# Designing a nanobody against nucleoid-associated protein GXZ13_02155

The target is nucleoid-associated protein GXZ13_02155 from a Synergistaceae bacterium.

Target sequence: MKMDKLLKQAKILQEQMDKMQKELSQKIIIGEAGGGMVKIEMNGNGEALSVSISPEVVNSDDIEMLEDLVLAALKDAILKKEDISNKNINSISQNFGDLPNWI

Starting nanobody, numbered sequentially along the chain: QVQLVESGGGLVQPGGSLRLSCAASGFIFSAAIMNWYRQVPGQGLEWVTSITTGGTANYADSVKGRFTVSRDNPKSTVSLQMNSLKPEDTGVYYCMAVDLARKYRLHWGQGTQVTVSS

The predicted pose of the binder on its target:
Amino acid sequence: MKMDKLLKQAKILQEQMDKMQKELSQKIIIGEAGGGMVKIEMNGNGEALSVSISPEVVNSDDIEMLEDLVLAALKDAILKKEDISNKNINSISQNFGDLPNWI
Amino acid sequence: QVQLVESGGGLVQPGGSLRLSCAASGFIFSAAIMNWYRQVPGQGLEWVTSITTGGTANYADSVKGRFTVSRDNPKSTVSLQMNSLKPEDTGVYYCMAVDLARKYRLHWGQGTQVTVSS
């Protein structure tokens, strides 16, 4: 019986993480650059959903500026996604010790 | 083949120090949030500390100021420096990874024993 308690607790933690993963897949994160002229949309699990580019930054004579803005917007989106993922997952991990010990 | 292998446990007197290490393989270590849990005798798992993908550490109140977690992504290791150890720190210490690249799949080590006794 010694391992049954630990296995049940680990399963509960895995179930909480599974629920979190599903909730994060429904959250929308917007990375921006150029004051919002380039926006990249992704969900909380890091799946890219869309790119929005203002026509004002589309200039065939300066494609490097557009490339820089897209990269900056992508980096902004990734940073926001990492922040949300880390905060939510740490909350679940940290609160695991508050679960009932009877199982 | 995912593996987490803890090492560095042992017997130490109150006030002493130990450094635990966890070697990881079989998953993208830099995309995992790493955790230390412990099982105190007669109790379930207790969260001790975590370190995010970006290196931010969080600690249980009972270990703040005494324990320091760190990670080395190139070597795929997470370490736990335990100072000013107390008898209540006795337990089996488990390394655990939350694998963000694999839909938050949890990976567990088999544990290393820490005994703090006079």

Every structure and binding outcome here is a computed prediction, not a measurement.

## Valine 98 to isoleucine, tyrosine 104 to arginine

Can I order this design without worrying about losing binding?

Prediction: No, binding likely drops sharply.

In the starting nanobody's CDR3 loop, Val98 rests against the target's Met17 and Ile89. Tyr104 packs against target Gln21, Leu24 and Ile89 and hydrogen-bonds to Asn45 and, through its backbone, Gln14. The mutant has no reliable pose. A charged arginine may be a poor substitute for that ring, though both mutations could contribute. The start remains the working design.

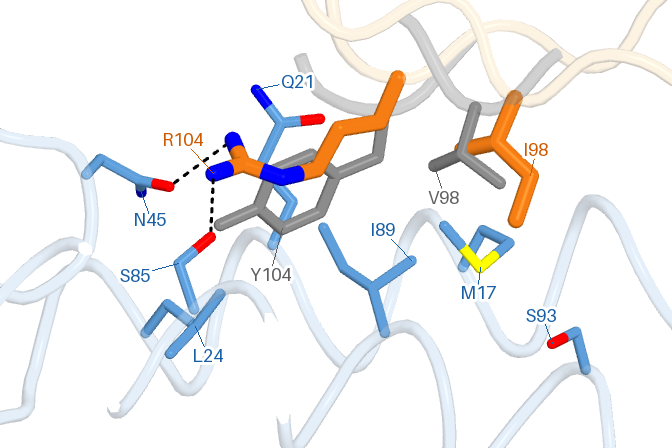
Valine 98 to isoleucine and tyrosine 104 to arginine near target Met17, Gln21 and Ile89, with old side chains gray, new ones orange and target residues blue. Each close-up shows one of several predicted models, with close polar atoms joined by dashes; only those that persist from model to model count as bonds in the text.

## Methionine 96 to isoleucine, leucine 100 to methionine, arginine 105 to glutamate

Should I expect these mutations to boost binding?

Prediction: No, expect a steep decline.

These CDR3 residues only graze the target: Met96 at Leu13 and Ser93, Leu100 at Asn86 and Ile89, and Arg105 at Gln14. Such light contacts don't explain why the mutant cannot be placed with confidence.

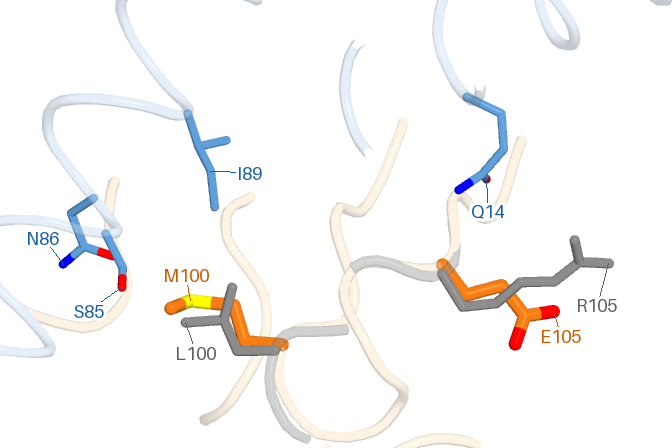
Leucine 100 to methionine and arginine 105 to glutamate near target Gln14, Asn86 and Ile89.

## Lysine 103 to asparagine, leucine 106 to phenylalanine

Does this pair compromise binding relative to the working design?

Prediction: Yes, modelled binding suffers badly.

In CDR3, Lys103 leans on the target's Gln21, while Leu106 nestles against a target helix at Leu13, Gln14 and Met17. No dependable pose emerges afterward. Asparagine may be too short, or phenylalanine too bulky.

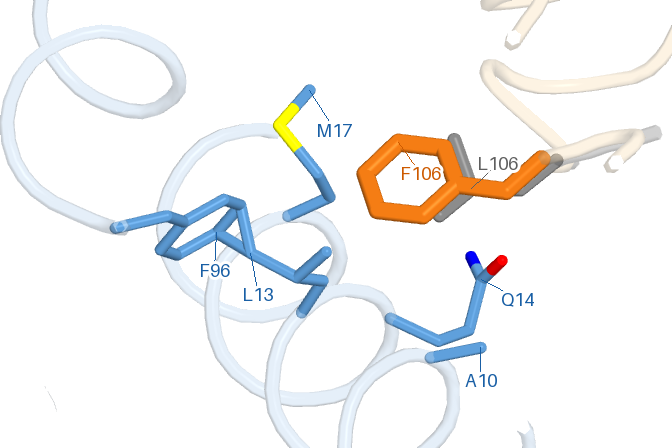
Leucine 106 to phenylalanine beside target Leu13, Gln14 and Met17.

## Asparagine 58 to phenylalanine, leucine 106 to phenylalanine

What is the expected binding outcome of these two phenylalanines?

Prediction: Probably greatly diminished binding.

Asn58, in CDR2, only brushes the target's Asn90, so it has little contact to lose. Again the complex is uncertain. With phenylalanine 106 common to this design and the previous one, crowding against the helix becomes a reasonable suspicion.

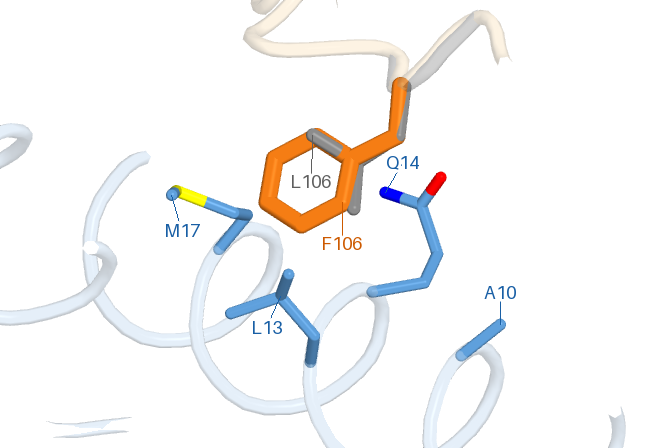
Leucine 106 to phenylalanine, overlaid on the earlier pose by target Leu13 and Met17.

## Valine 98 to tryptophan, arginine 105 to asparagine

Can I order this pair without risking binding?

Prediction: No, binding likely falls a long way.

The binder's Arg105 hardly meets target Gln14, but Val98 sits directly against target Met17 and Ile89. Tryptophan is hydrophobic too, yet may be far too large for that space. The mutant gives no trustworthy pose to check this against.

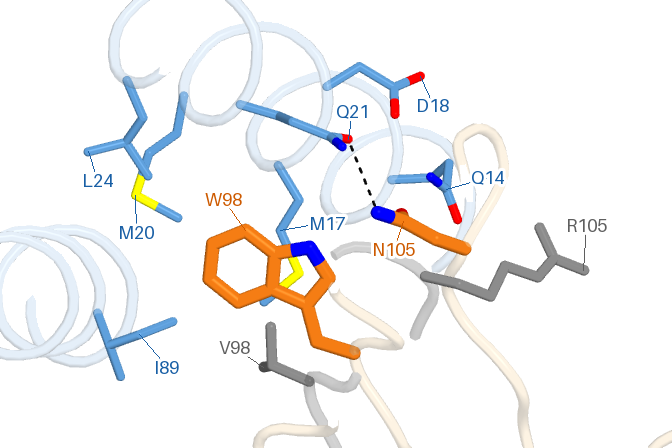
Valine 98 to tryptophan and arginine 105 to asparagine near target Gln14, Met17 and Ile89.

## Serine 50 to lysine, threonine 53 to serine, tyrosine 104 to glutamate

Should I expect this trio to strengthen binding?

Prediction: No, a large decline is likely.

In CDR2, Ser50 hydrogen-bonds to the target's Asn90 and Thr53 to its Asn86. Both are replaced, and Tyr104 trades its ring for a charge beside hydrophobic target Leu24 and Ile89. Any of these could account for the lack of a convincing pose.

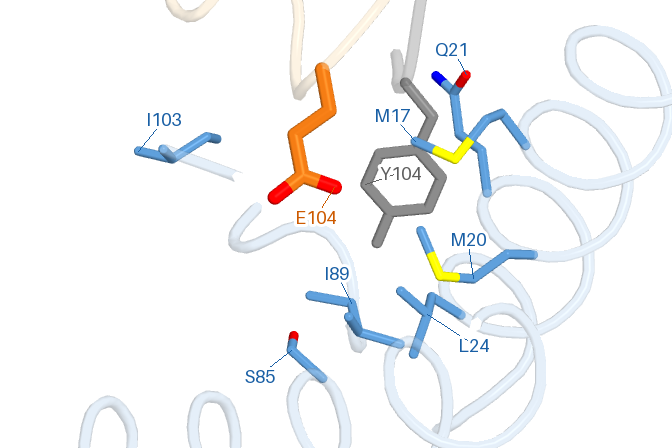
Tyrosine 104 to glutamate near target Gln21, Leu24 and Ile89.

## Threonine 53 to arginine, glycine 54 to arginine

Do these arginines compromise binding relative to the working design?

Prediction: No, they improve modelled binding.

Previously, Thr53 hydrogen-bonds to the target's Asn86 and Gly54 skims it. Now both long, positive side chains form salt bridges with target Glu82. That apparently outweighs losing Ser50's hydrogen bond and the packing of binder Ile33 and Thr52 on Asn86. This becomes the working design.

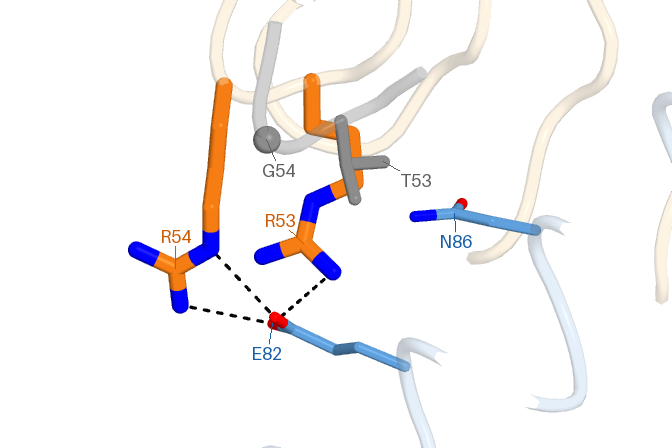
Threonine 53 to arginine and glycine 54 to arginine beside target Glu82 and Asn86.

## Asparagine 35 to arginine, leucine 106 to histidine

What is the expected binding outcome of this pair?

Prediction: Probably much weaker binding.

Asn35, in CDR1, lies just within reach of the target's Ser93, and arginine may not fit there. Histidine puts a polar ring where Leu106 meets the greasy target residues Leu13 and Met17. The mutant finds no clear pose.

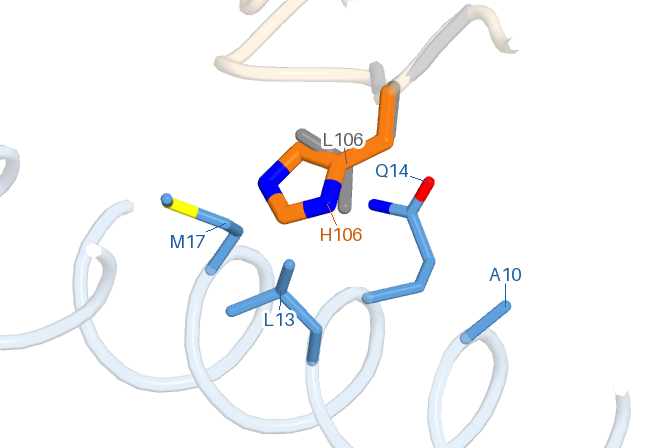
Leucine 106 to histidine, overlaid on the earlier pose by target Leu13 and Met17.

## Arginine 54 to glycine, asparagine 58 to threonine, leucine 100 to phenylalanine

Can I order this combination without worrying about weaker binding?

Prediction: No, binding likely drops.

Two light contacts become firmer: Thr58 hydrogen-bonds to the target's Gln94, and Phe100 packs against its Ser85 and Ile89. However, Gly54 gives up the salt bridge to target Glu82, and binder Lys103 leaves target Gln21. The new contacts seem not to repay those losses.

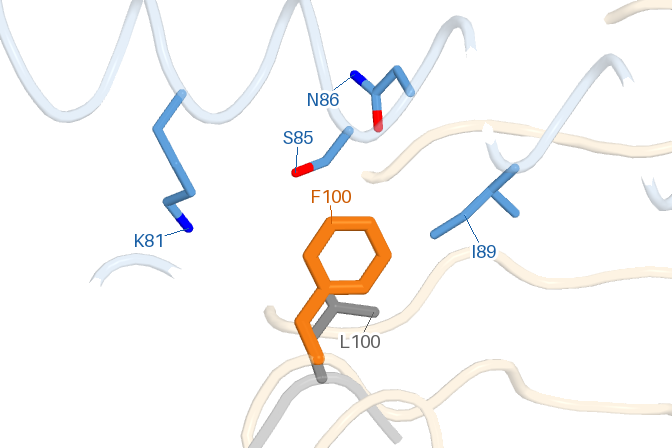
Leucine 100 to phenylalanine near target Ser85 and Ile89.

## Isoleucine 33 to threonine, asparagine 58 to tryptophan, alanine 101 to glutamate

Should I expect these three mutations to boost binding?

Prediction: Yes, a boost is likely.

Where Asn58 made only glancing contact, tryptophan's broad ring lies against the target's Asn86 and Asn90. Thr33 keeps isoleucine's packing on target Ile89, and CDR3 position 101 has no steady contact either way.

Elsewhere, binder Thr52 returns to target Asn86 and Tyr104 hydrogen-bonds to target Ser85, while Tyr37 loses its bond to the backbone of target Ser93. The tryptophan is a plausible contributor but is not tested alone. All three mutations join the working design.

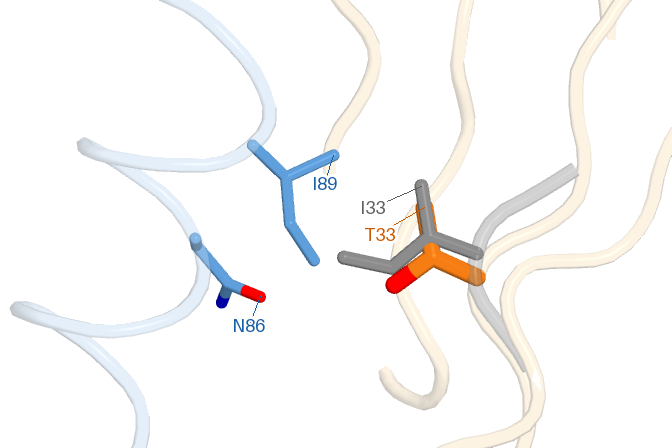
Isoleucine 33 to threonine beside target Asn86 and Ile89.

## Threonine 33 to serine, leucine 100 to phenylalanine

Does this design compromise binding relative to the working one?

Prediction: Yes, computed binding is severely compromised.

Ser33, lacking threonine's methyl group, loses the target's Ile89. Phe100 packs there instead, but binder Val98 also leaves Ile89, Arg53 loses its salt bridge, and Tyr104 loses its bond to target Ser85. The larger ring may displace its neighbors.

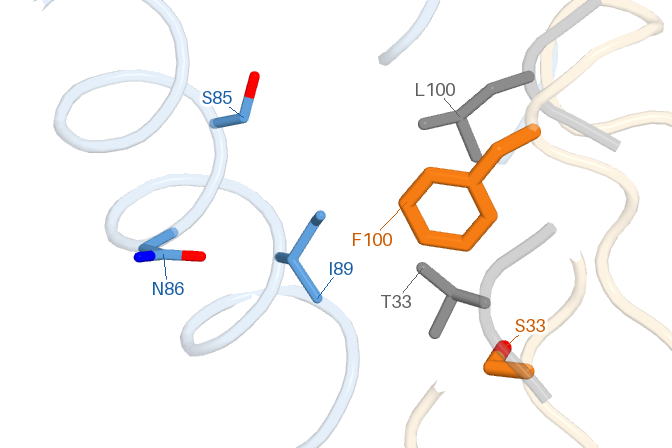
Threonine 33 to serine and leucine 100 to phenylalanine around target Ile89.

## Threonine 33 to asparagine, arginine 54 to proline, tyrosine 104 to aspartate

What is the expected binding outcome of this trio?

Prediction: Probably a major loss of binding.

Three contacts are disturbed together: Thr33 on target Ile89, Arg54 with target Glu82, and Tyr104 across target Met20, Gln21 and Ile89. Proline cannot make a salt bridge, and aspartate offers little packing surface. No credible pose remains.

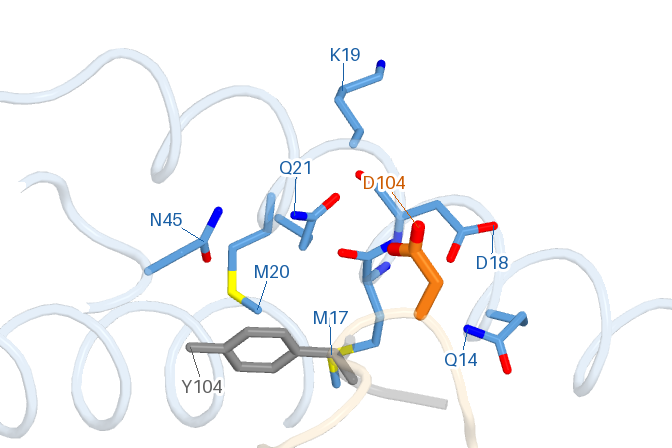
Tyrosine 104 to aspartate, overlaid on the earlier pose by target Met20 and Gln21.

## Serine 50 to lysine, arginine 105 to proline

Can I order these mutations without sacrificing binding?

Prediction: No, binding likely plunges.

Ser50 now only grazes target Ser93, as Arg105 does target Gln14, so lost contacts hardly explain the unresolved pose. Lysine might crowd the interface, or proline might distort the backbone between binder Tyr104 and Leu106.

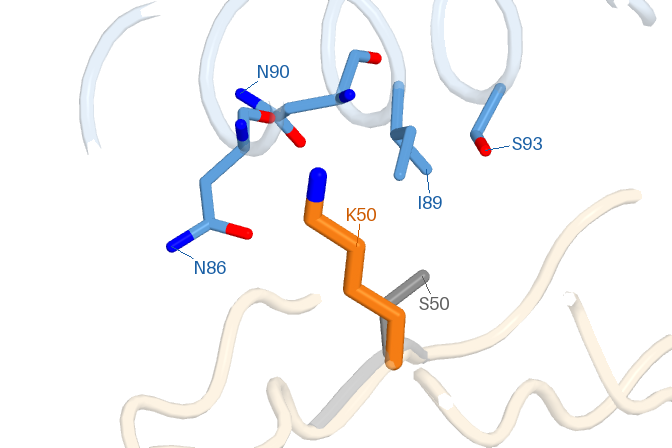
Serine 50 to lysine, overlaid on the earlier pose by target Asn90 and Ser93.

## Arginine 53 to asparagine, lysine 103 to leucine

Should I expect this pair to boost binding?

Prediction: No, expect essentially no change.

Asn53 replaces the salt bridge to target Glu82 with a hydrogen bond. Leu103 keeps target Gln21 and adds Asn45. Binder Thr33 gains a hydrogen bond to target Asn86, Arg54 picks up target Leu79, and Tyr104 swaps target Ile89 for Leu24. The trades appear to cancel, and neither mutation is kept.

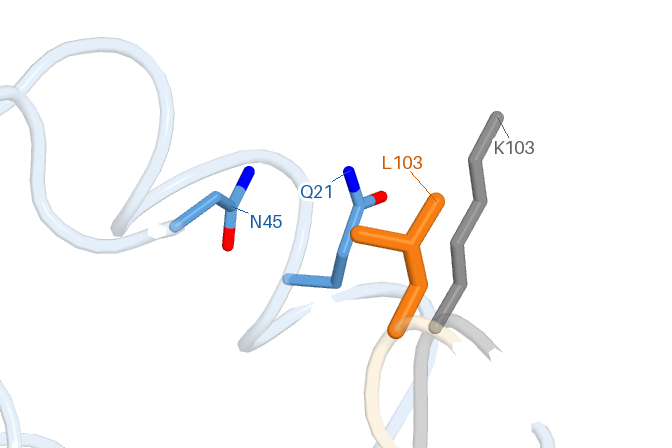
Lysine 103 to leucine beside target Gln21 and Asn45.

## Threonine 33 to serine, serine 50 to glycine, leucine 106 to glutamate

Do these mutations compromise binding relative to the working design?

Prediction: Yes, modelled binding deteriorates greatly.

The nanobody adopts a different pose. Glu106 abandons the target's Leu13 and Met17 for its Ala33 and Gly34, Ser33 moves to target Met65 and Asp68, and Gly50 skims Met65. A charge at 106 may make the original hydrophobic patch unfavorable.

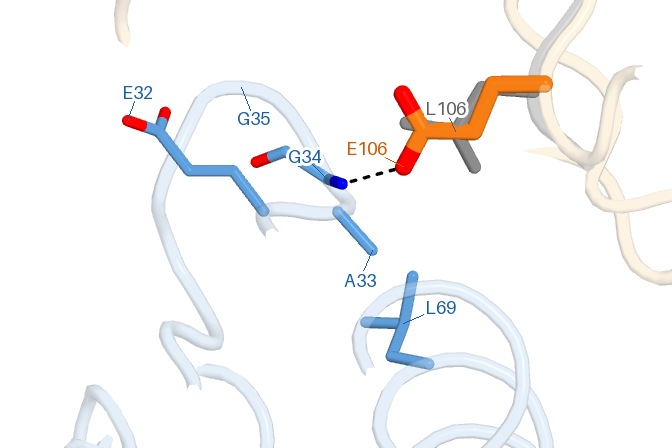
Leucine 106 to glutamate near target Ala33 and Gly34, with the earlier binder overlaid on this design's pose.

## Asparagine 35 to lysine, serine 50 to aspartate, leucine 106 to aspartate

What is the expected binding outcome of these charged replacements?

Prediction: Probably drastically diminished binding.

Two charges land at binder positions bordering target Ser93, and a third replaces the leucine against target Leu13 and Met17. Burying charges usually costs their favorable contact with water, which may explain why no firm pose appears.

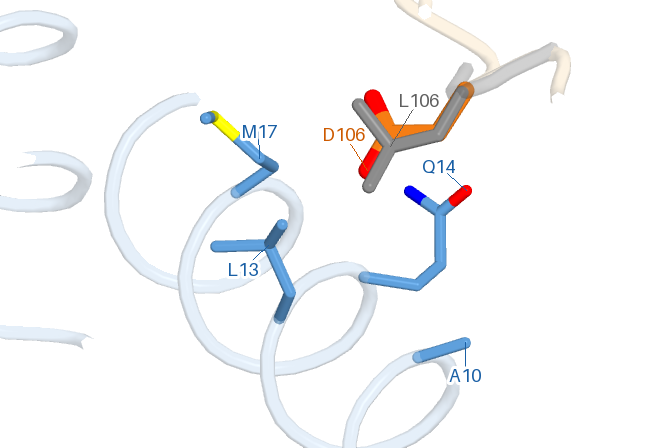
Leucine 106 to aspartate, overlaid on the earlier pose by target Leu13 and Met17.

## Valine 98 to isoleucine, leucine 100 to isoleucine

Can I order these two isoleucines without worrying about losing binding?

Prediction: Yes, binding should improve.

Ile98 keeps valine's partners, target Met17 and Ile89, and its extra carbon may fill the space better. Ile100 only brushes target Ser85, and binder Thr33 leaves Ile89, so the contacts alone don't explain the gain. Both mutations enter the working design. Since the first design also carried Ile98, its decline more likely came from replacing Tyr104.

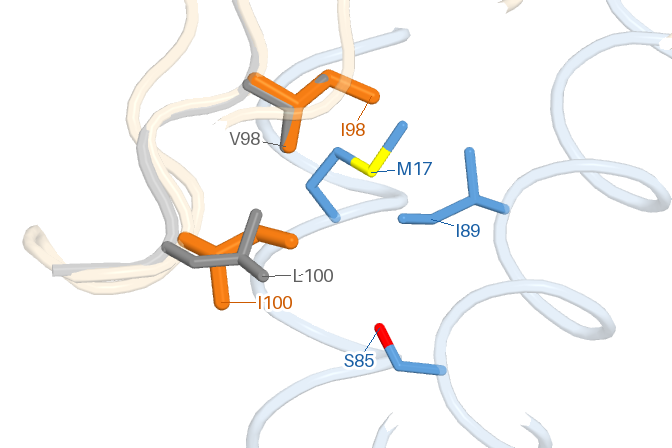
Valine 98 to isoleucine and leucine 100 to isoleucine near target Met17, Ser85 and Ile89.

## Arginine 54 to isoleucine, isoleucine 98 to threonine

Should I expect this design to boost binding?

Prediction: No, expect a pronounced decline.

Ile54 cannot pair with the target's Glu82 and makes no lasting contact. The smaller, more polar Thr98 scarcely reaches target Met17 and Ile89. Either loss could be responsible, and the working design stands.

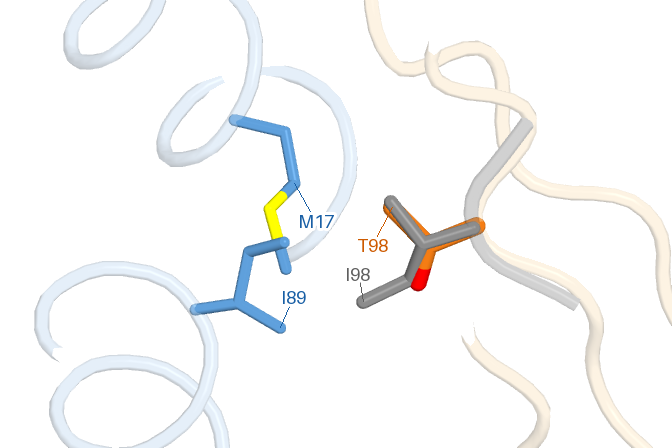
Isoleucine 98 to threonine beside target Met17 and Ile89.

## What this target wants from a binder

The best design carries Thr33, Arg53, Arg54, Trp58, Ile98, Ile100 and Glu101. It has a confidently modelled interface and is predicted to bind far better than the start.

Final sequence: QVQLVESGGGLVQPGGSLRLSCAASGFIFSAATMNWYRQVPGQGLEWVTSITRRGTAWYADSVKGRFTVSRDNPKSTVSLQMNSLKPEDTGVYYCMAIDIERKYRLHWGQGTQVTVSS

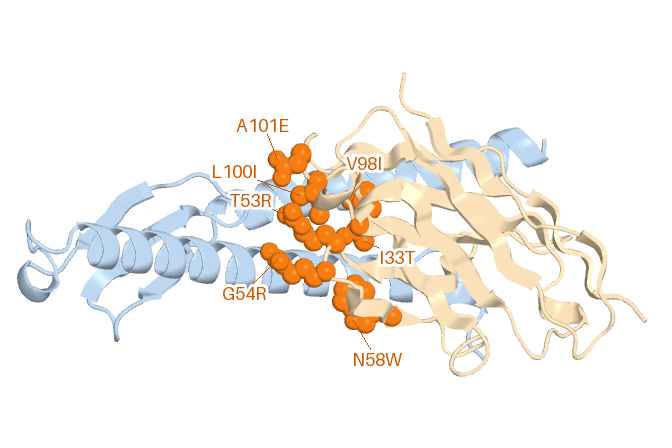
The final complex, with the target pale blue, the binder pale orange and side chains that differ from the start as orange spheres.

The predictions favor a hydrophobic center in CDR3: a medium-sized aliphatic residue at 98 against target Met17 and Ile89, tyrosine at 104 across target Met20, Gln21 and Ile89, and leucine at 106 against target Leu13 and Met17. Unchanged framework residues Tyr37, Gln39, Leu45, Trp47 and Trp108 extend this surface over target Leu6, Ala10, Leu13, Ser93 and Phe96.

In CDR2, they favor positive charge facing target Glu82, especially arginine at 54, with tryptophan at 58 over target Asn86 and Asn90. Asparagine at 53 and leucine at 103 appear tolerable together.

They disfavor designs with charges at 35, 50, 104 or 106, rings at 98, 100 or 106, threonine at 98, or replacements for Arg105. Because every design combines mutations, these preferences for individual positions remain inferences.